Interviewer: The target is a RidA family protein from Mycobacteroides: MIHRLPQDAPWEVDYGYTKAVVAGPWVLVSGHVSLEQEDSVGQARAAFRDVLATAKRVGAQPSDVVRVRIFYTETDDADAISRAFKEVFGGDHPPAATMVRVASLMLPQLKIEIDLDAYLGNTH
The starting minibinder is: GDEIERRRDAFVEGAPAESTRRFLRMIFRHMPNAFRDVLEAFEALVGSGLPVTFERLAPDFTDPAYRLVAELMLERYRAARRARDGAAQ

Backbone model:
Amino acid sequence: MIHRLPQDAPWEVDYGYTKAVVAGPWVLVSGHVSLEQEDSVGQARAAFRDVLATAKRVGAQPSDVVRVRIFYTETDDADAISRAFKEVFGGDHPPAATMVRVASLMLPQLKIEIDLDAYLGNTH
Amino acid sequence: GDEIERRRDAFVEGAPAESTRRFLRMIFRHMPNAFRDVLEAFEALVGSGLPVTFERLAPDFTDPAYRLVAELMLERYRAARRARDGAAQ
Repeated sequence: MIHRLPQDAPWEVDYGYTKAVVAGPWVLVSGHVSLEQEDSVGQARAAFRDVLATAKRVGAQPSDVVRVRIFYTETDDADAISRAFKEVFGGDHPPAATMVRVASLMLPQLKIEIDLDAYLGNTH
Repeated sequence: GDEIERRRDAFVEGAPAESTRRFLRMIFRHMPNAFRDVLEAFEALVGSGLPVTFERLAPDFTDPAYRLVAELMLERYRAARRARDGAAQ
């Protein structure tokens, strides 16, 4: 069974995607960004908050997250972003993770984009 | 009127990157009043004398497109201030 969140933003409609797809036990969450703060760590914390909120809308708790990808642009910020990542995900259920610097993101003001996958298959 | 449309067009064309201009045109096509509504809230905040922050600008905007327009307008404001003030210390 595949379930898709409704598109609720113009860019989702215009570019043909949704914030999240559930495919069986798998939750696939699209990249989230934020411009609420100008600095990489501020953008990262806001994007972590928002990507987890999207996951929760489709039934995934933070402990269900099994993979996180972090795309960043500022050369000197990797350690600070990594510490912010640990604050959110570094508990008893650390996910698989990739962090990679990219040349640019969709808008030039963006310094961080974050996606995640979650698994809803219970193991009792 | 045409004054709001001129300011909206200037806001779009004032973005230095074509990707940003295209993104704004897409938003305003889907939500034609978004620029006016965000601009009015933004100008009220600037005129209030309170710090101009996203938290103060955004409380009345739950729609994701309105919030993004607010974020981009705030970024433009901050960039203009940095250019005037010699941003780096």

Designer: All structures and outcomes here are computed predictions, plausible but unconfirmed by measurement.

Interviewer: Binder Met26, in helix 2, rests against target Pro10, Trp11 and Asp14. Is binding preserved, improved or reduced following Met26→Thr?

Designer: Reduced, in the prediction, with no reliable pose. Short, branched threonine probably cannot cover that patch.

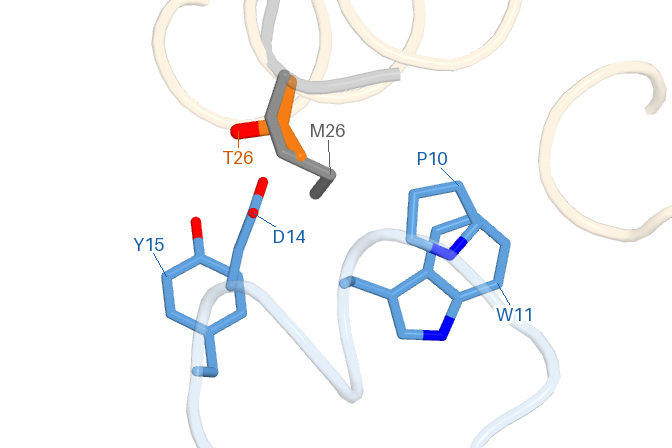
Met26→Thr, with the old side chain gray, the new one orange, and target Pro10, Trp11, Asp14 and Tyr15 blue. Only one of the repeated predictions is pictured each time, with dashes for its possible hydrogen bonds; the discussion ignores those that don't recur across predictions.

Interviewer: Binder Phe23 touches target Trp11, Tyr15 and Leu107; in helix 4, Leu68 meets target Trp11 and Arg82 grazes target Glu38. I only have budget for improvements. Does Phe23→Val + Leu68→Lys + Arg82→Pro qualify?

Designer: It doesn't; predicted binding drops, and placement is uncertain. Lost hydrophobic cover or a helix-breaking proline could be responsible.

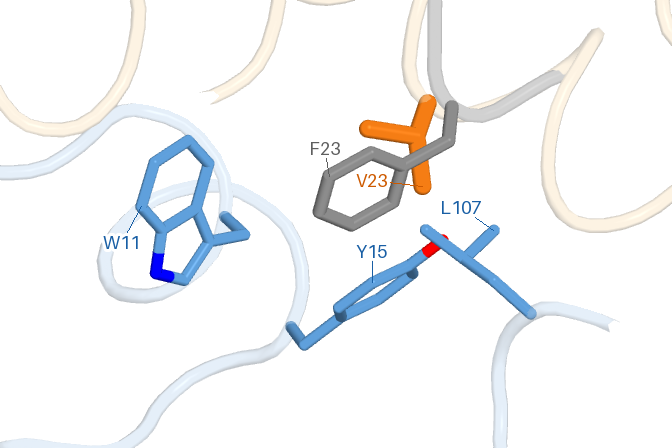
Phe23→Val, overlaid on the earlier pose, beside target Trp11, Tyr15 and Leu107.

Interviewer: In helix 4, Glu71 hydrogen-bonds to target Leu35's backbone and Glu75 to target Gln109, while Arg78 pairs with target Glu38. Does Glu71→Asp + Glu75→Lys + Arg78→Ala strengthen binding?

Designer: No, modelled binding weakens, leaving no clear pose. These polar links change together, so none takes the blame alone.

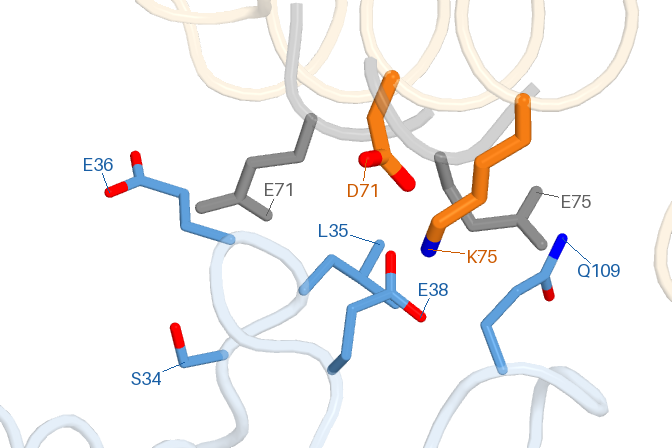
Glu71→Asp and Glu75→Lys near target Leu35, Glu36 and Gln109.

Interviewer: Ala17, in a binder loop, touches target Pro108. Any benefit from Ala17→Tyr?

Designer: Yes, a predicted benefit, so this becomes the reference for subsequent mutations. The ring also reaches target Gln109, which gains a hydrogen bond from binder Thr20. That may outweigh contacts lost by binder Met31 and Arg78.

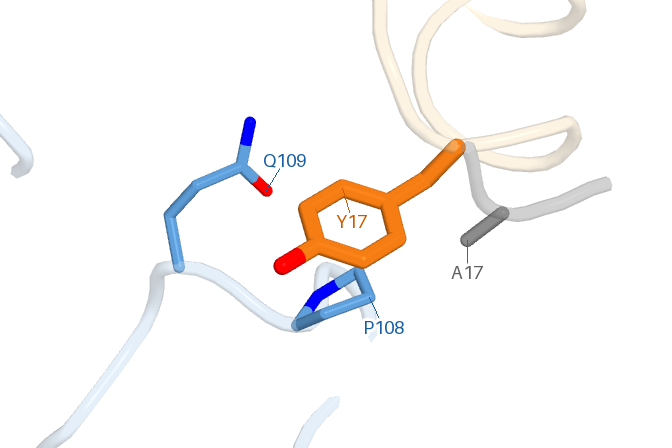
Ala17→Tyr beside target Pro108 and Gln109.

Interviewer: Binder Met26 and Pro64 flank target Trp11, and Glu75 bonds to target Gln109. How does binding fare after Met26→Asn + Pro64→Trp + Glu75→Thr?

Designer: It is predicted to fall sharply, with no dependable pose. Added polarity and bulk around that tryptophan may both contribute.

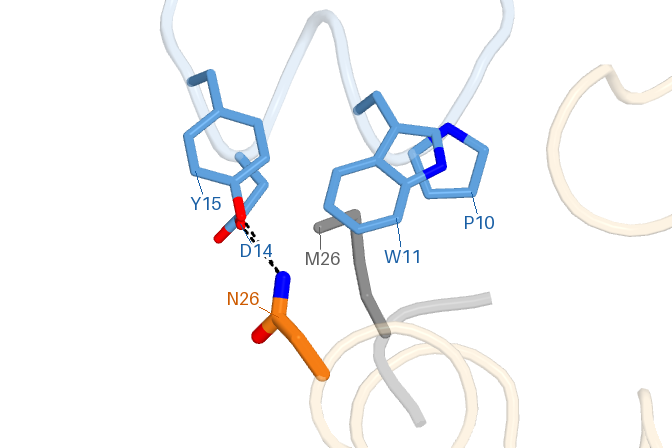
Met26→Asn beside target Pro10, Trp11 and Asp14.

Interviewer: Binder Glu71 lies against target Leu35 and the similarly charged Glu36. Does Glu71→Lys earn a place in my budget?

Designer: It doesn't; computed binding goes down. Charge reversal looks attractive, and without a trustworthy pose the contacts cannot explain the loss.

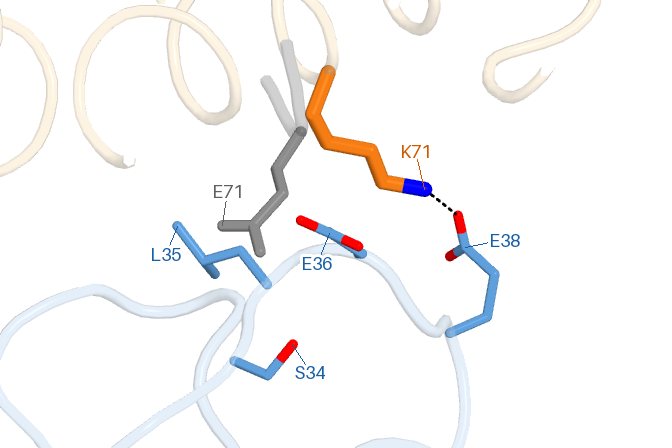
Glu71→Lys near target Leu35, Glu36 and Glu38.

Interviewer: Binder Leu68 leans on target Trp11. Does Leu68→Met strengthen binding?

Designer: Yes, in the model, making this the reference. Flexible methionine keeps that contact and may let helix 4 settle: binder Leu72 now touches target Leu35, whose backbone regains its bond to binder Glu71, although binder Phe23 loses some packing.

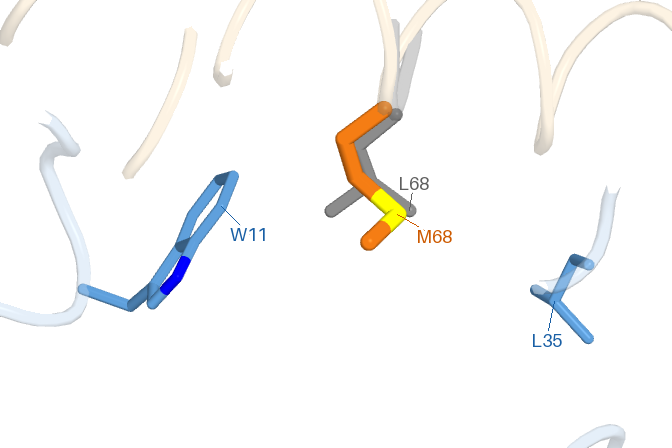
Leu68→Met beside target Trp11 and Leu35.

Interviewer: Binder Arg78 forms a salt bridge with target Glu38 and bonds to target Glu36's backbone. Any benefit from Arg78→Gln?

Designer: None; it's a predicted liability. Glutamine still touches Glu38 but makes neither polar link, probably because it is shorter and neutral.

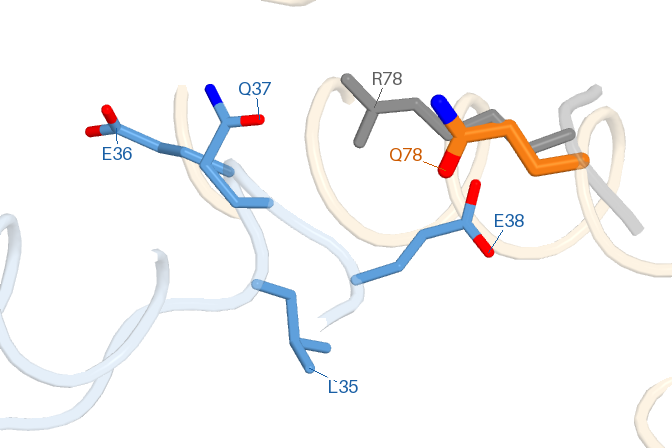
Arg78→Gln near target Glu36 and Glu38.

Interviewer: Phe54, in a binder loop, lies against target Glu36. Is binding preserved, improved or reduced following Phe54→Lys?

Designer: Greatly reduced, by prediction, with no settled pose. Aromatic packing may matter more here than an opposite charge, perhaps also supporting the binder's fold.

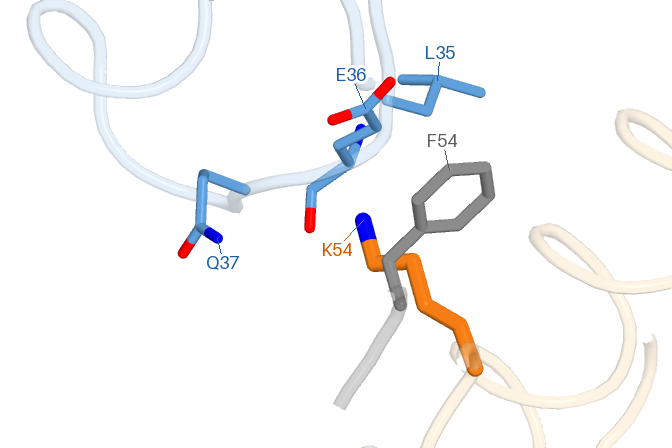
Phe54→Lys near target Leu35, Glu36 and Gln37.

Interviewer: Binder Glu75 touches target Gln109. Does Glu75→Arg qualify as an improvement?

Designer: It doesn't; expected binding falls steeply. A long, positive side chain may fit poorly here, but no reliable pose shows why.

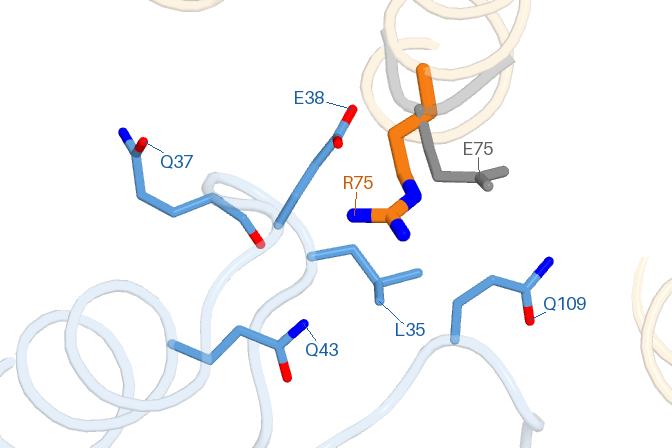
Glu75→Arg near target Leu35, Glu38 and Gln109.

Interviewer: In helix 4, Ala65 touches target Pro10, and Arg82 now pairs with target Glu38. Does Ala65→Thr + Arg82→Tyr strengthen binding?

Designer: No, predicted binding gets weaker. Threonine keeps its contact, tyrosine trades the salt bridge for a hydrogen bond and packing, and binder His30 loses packing against target Val13 and Asp14. Either mutation could be responsible.

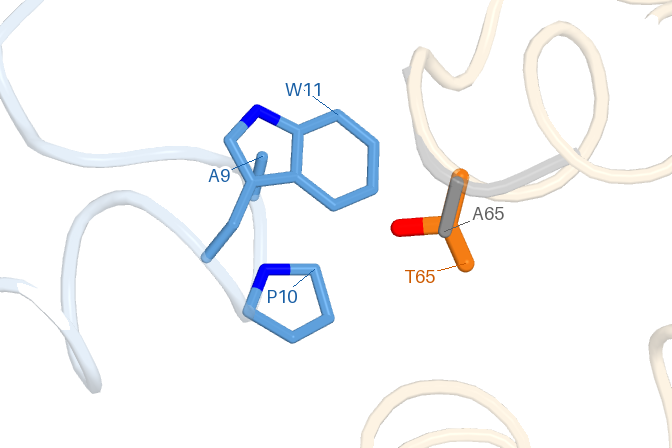
Ala65→Thr beside target Ala9, Pro10 and Trp11.

Interviewer: Binder Tyr17 and Glu75 both touch target Gln109, while Phe23 meets target Trp11 and Leu107. Any benefit from Tyr17→Val + Phe23→Leu + Glu75→Leu?

Designer: None; it's a large computed liability, with no convincing pose. Removing both rings may leave gaps, though the individual effects are unresolved.

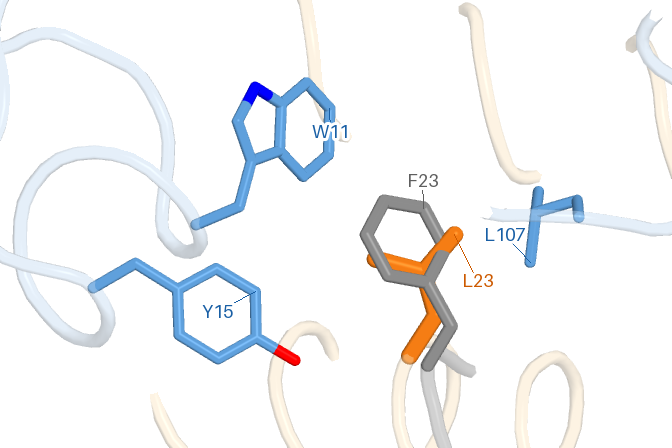
Phe23→Leu beside target Trp11, Tyr15 and Leu107.

Interviewer: Binder loop residue Met31 grazes target Pro10, and Pro64, in helix 4, contacts target Asp8, Ala9 and Trp11. What happens to binding with Met31→Arg + Pro64→Glu?

Designer: It improves in the prediction, and both mutations join the reference. Arginine lies against Pro10 and bonds to Asp8's backbone, while glutamate forms a salt bridge with target Lys19. Together these apparently outweigh placing an acid near target Asp8 and Glu12.

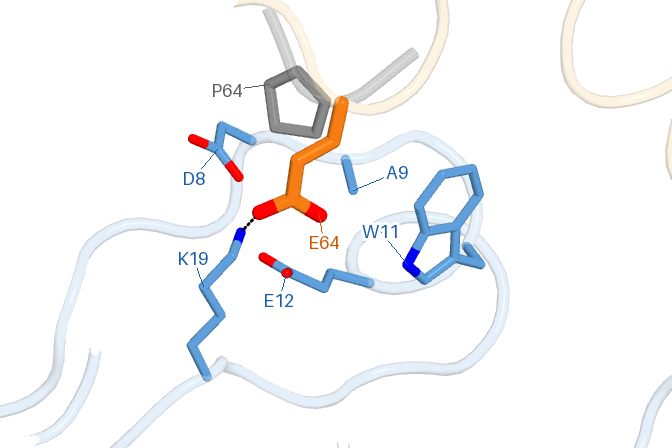
Pro64→Glu near target Asp8, Trp11, Glu12 and Lys19.

Interviewer: Binder Tyr17 covers target Pro108 and Gln109. Is the reversion Tyr17→Ala worth my budget?

Designer: No; modelled binding is about flat, so tyrosine stays. Alanine retains only the Pro108 contact, suggesting that the ring's earlier advantage depends on the surrounding sequence.

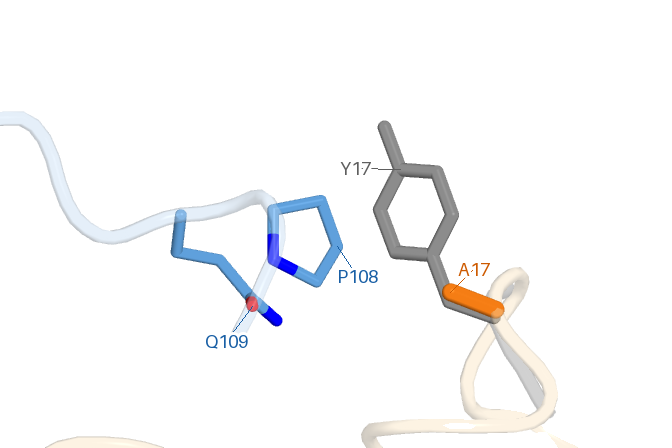
Tyr17→Ala beside target Pro108 and Gln109.

Interviewer: Binder Arg31 engages target Pro10 and Asp8's backbone. Does Arg31→Lys strengthen binding?

Designer: No, predicted binding stays about the same, and arginine remains. Lysine loses the hydrogen bond and only brushes Pro10, so those contacts seem dispensable.

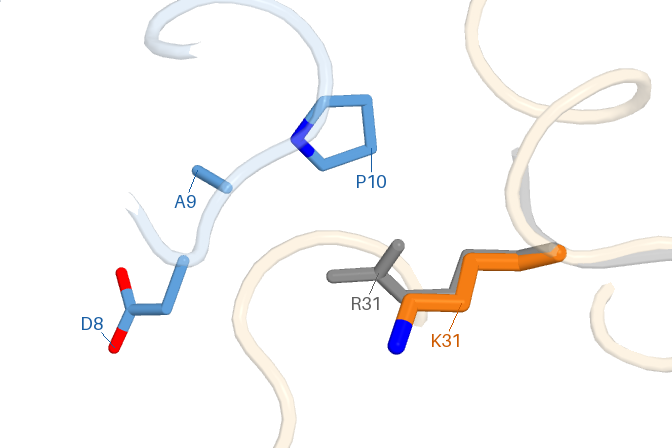
Arg31→Lys near target Asp8, Ala9 and Pro10.

Interviewer: Binder Ile27, in helix 2, sits against target Trp11. Any benefit from Ile27→Trp?

Designer: None; it's a severe predicted liability, without a credible pose. The much larger side chain probably crowds a snug site.

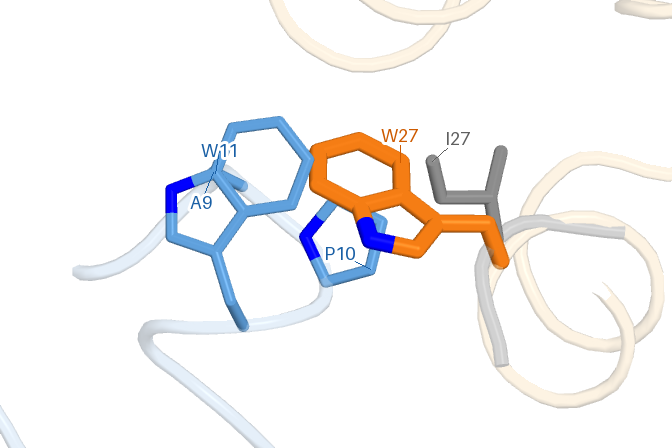
Ile27→Trp, overlaid on the earlier pose, beside target Pro10 and Trp11.

Interviewer: Binder Glu71 bonds to target Leu35's backbone but remains near the target's acidic Glu36. Is binding preserved, improved or reduced following Glu71→Gly?

Designer: Improved, as computed, giving a new reference. Glycine hardly touches Leu35, but binder Met68 now reaches it and binder Leu72 meets target Gln109, while binder Glu64 loses some packing and Arg78 its salt bridge. Since lysine fares poorly here, freeing space may matter alongside relieving repulsion.

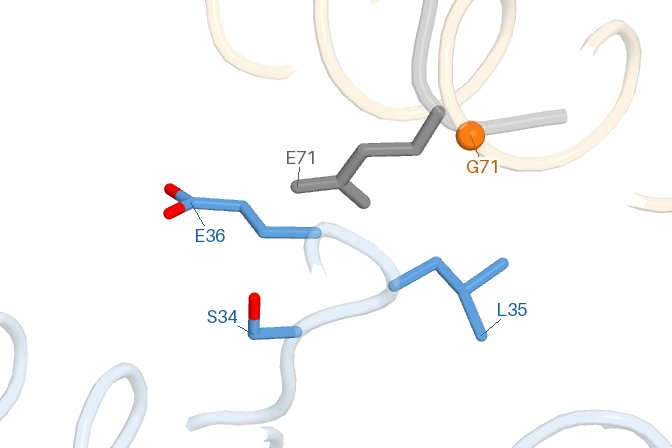
Glu71→Gly beside target Ser34, Leu35 and Glu36.

Interviewer: Binder Thr20, in helix 2, bonds to target Gln109, which binder Glu75 also touches; Phe23 meets target Trp11 and Leu107. Does Thr20→Asn + Phe23→Tyr + Glu75→Ile qualify for my budget?

Designer: It qualifies; predicted binding goes up, and all three are kept. Asparagine preserves the bond, tyrosine adds target Tyr15 and Met106, and isoleucine spans target Leu35, Glu38 and Gln109. Binder Arg78 also regains its salt bridge. Broader packing plausibly helps, though no single mutation can be credited.

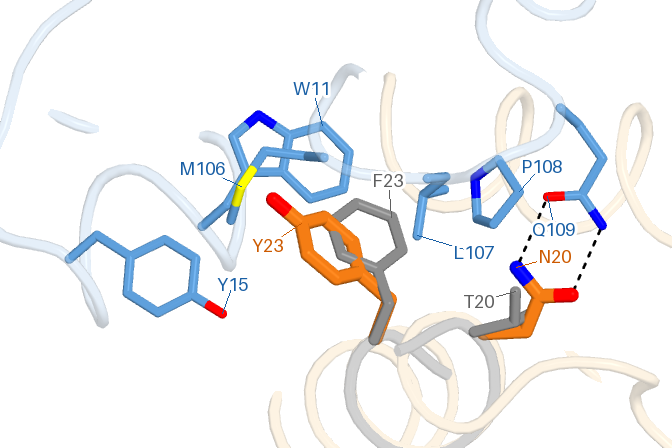
Phe23→Tyr and Thr20→Asn near target Trp11, Tyr15, Met106 and Gln109.

Interviewer: Which design ranks highest overall?

Designer: That one, with a confident modelled interface and far better predicted binding than the start: GDEIERRRDAFVEGAPYESNRRYLRMIFRHRPNAFRDVLEAFEALVGSGLPVTFERLAPDFTDEAYRMVAGLMLIRYRAARRARDGAAQ

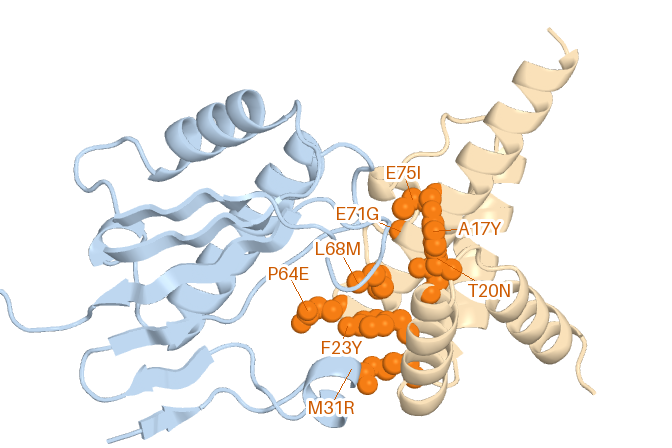
The final complex, with the target pale blue, the binder pale orange and side chains differing from the start as orange spheres.

Interviewer: What does this target want from a binder?

Designer: The predictions favor closely fitted hydrophobic cover around target Pro10 and Trp11: an aromatic at binder position 23, methionines at 26 and 68, and isoleucine at 27. Along target Leu35 to Glu38, they favor binder Phe54, a tiny residue at 71 and arginine at 78, with binder Arg67 and Arg82 adding salt bridges. Binder Glu64 and Ile75 are supported only in combinations, while positions 17 and 31 tolerate some change.

They disfavor short polar residues at 26, extra bulk at 27, and positive charges at 54, 71 or 75, even with target acids nearby.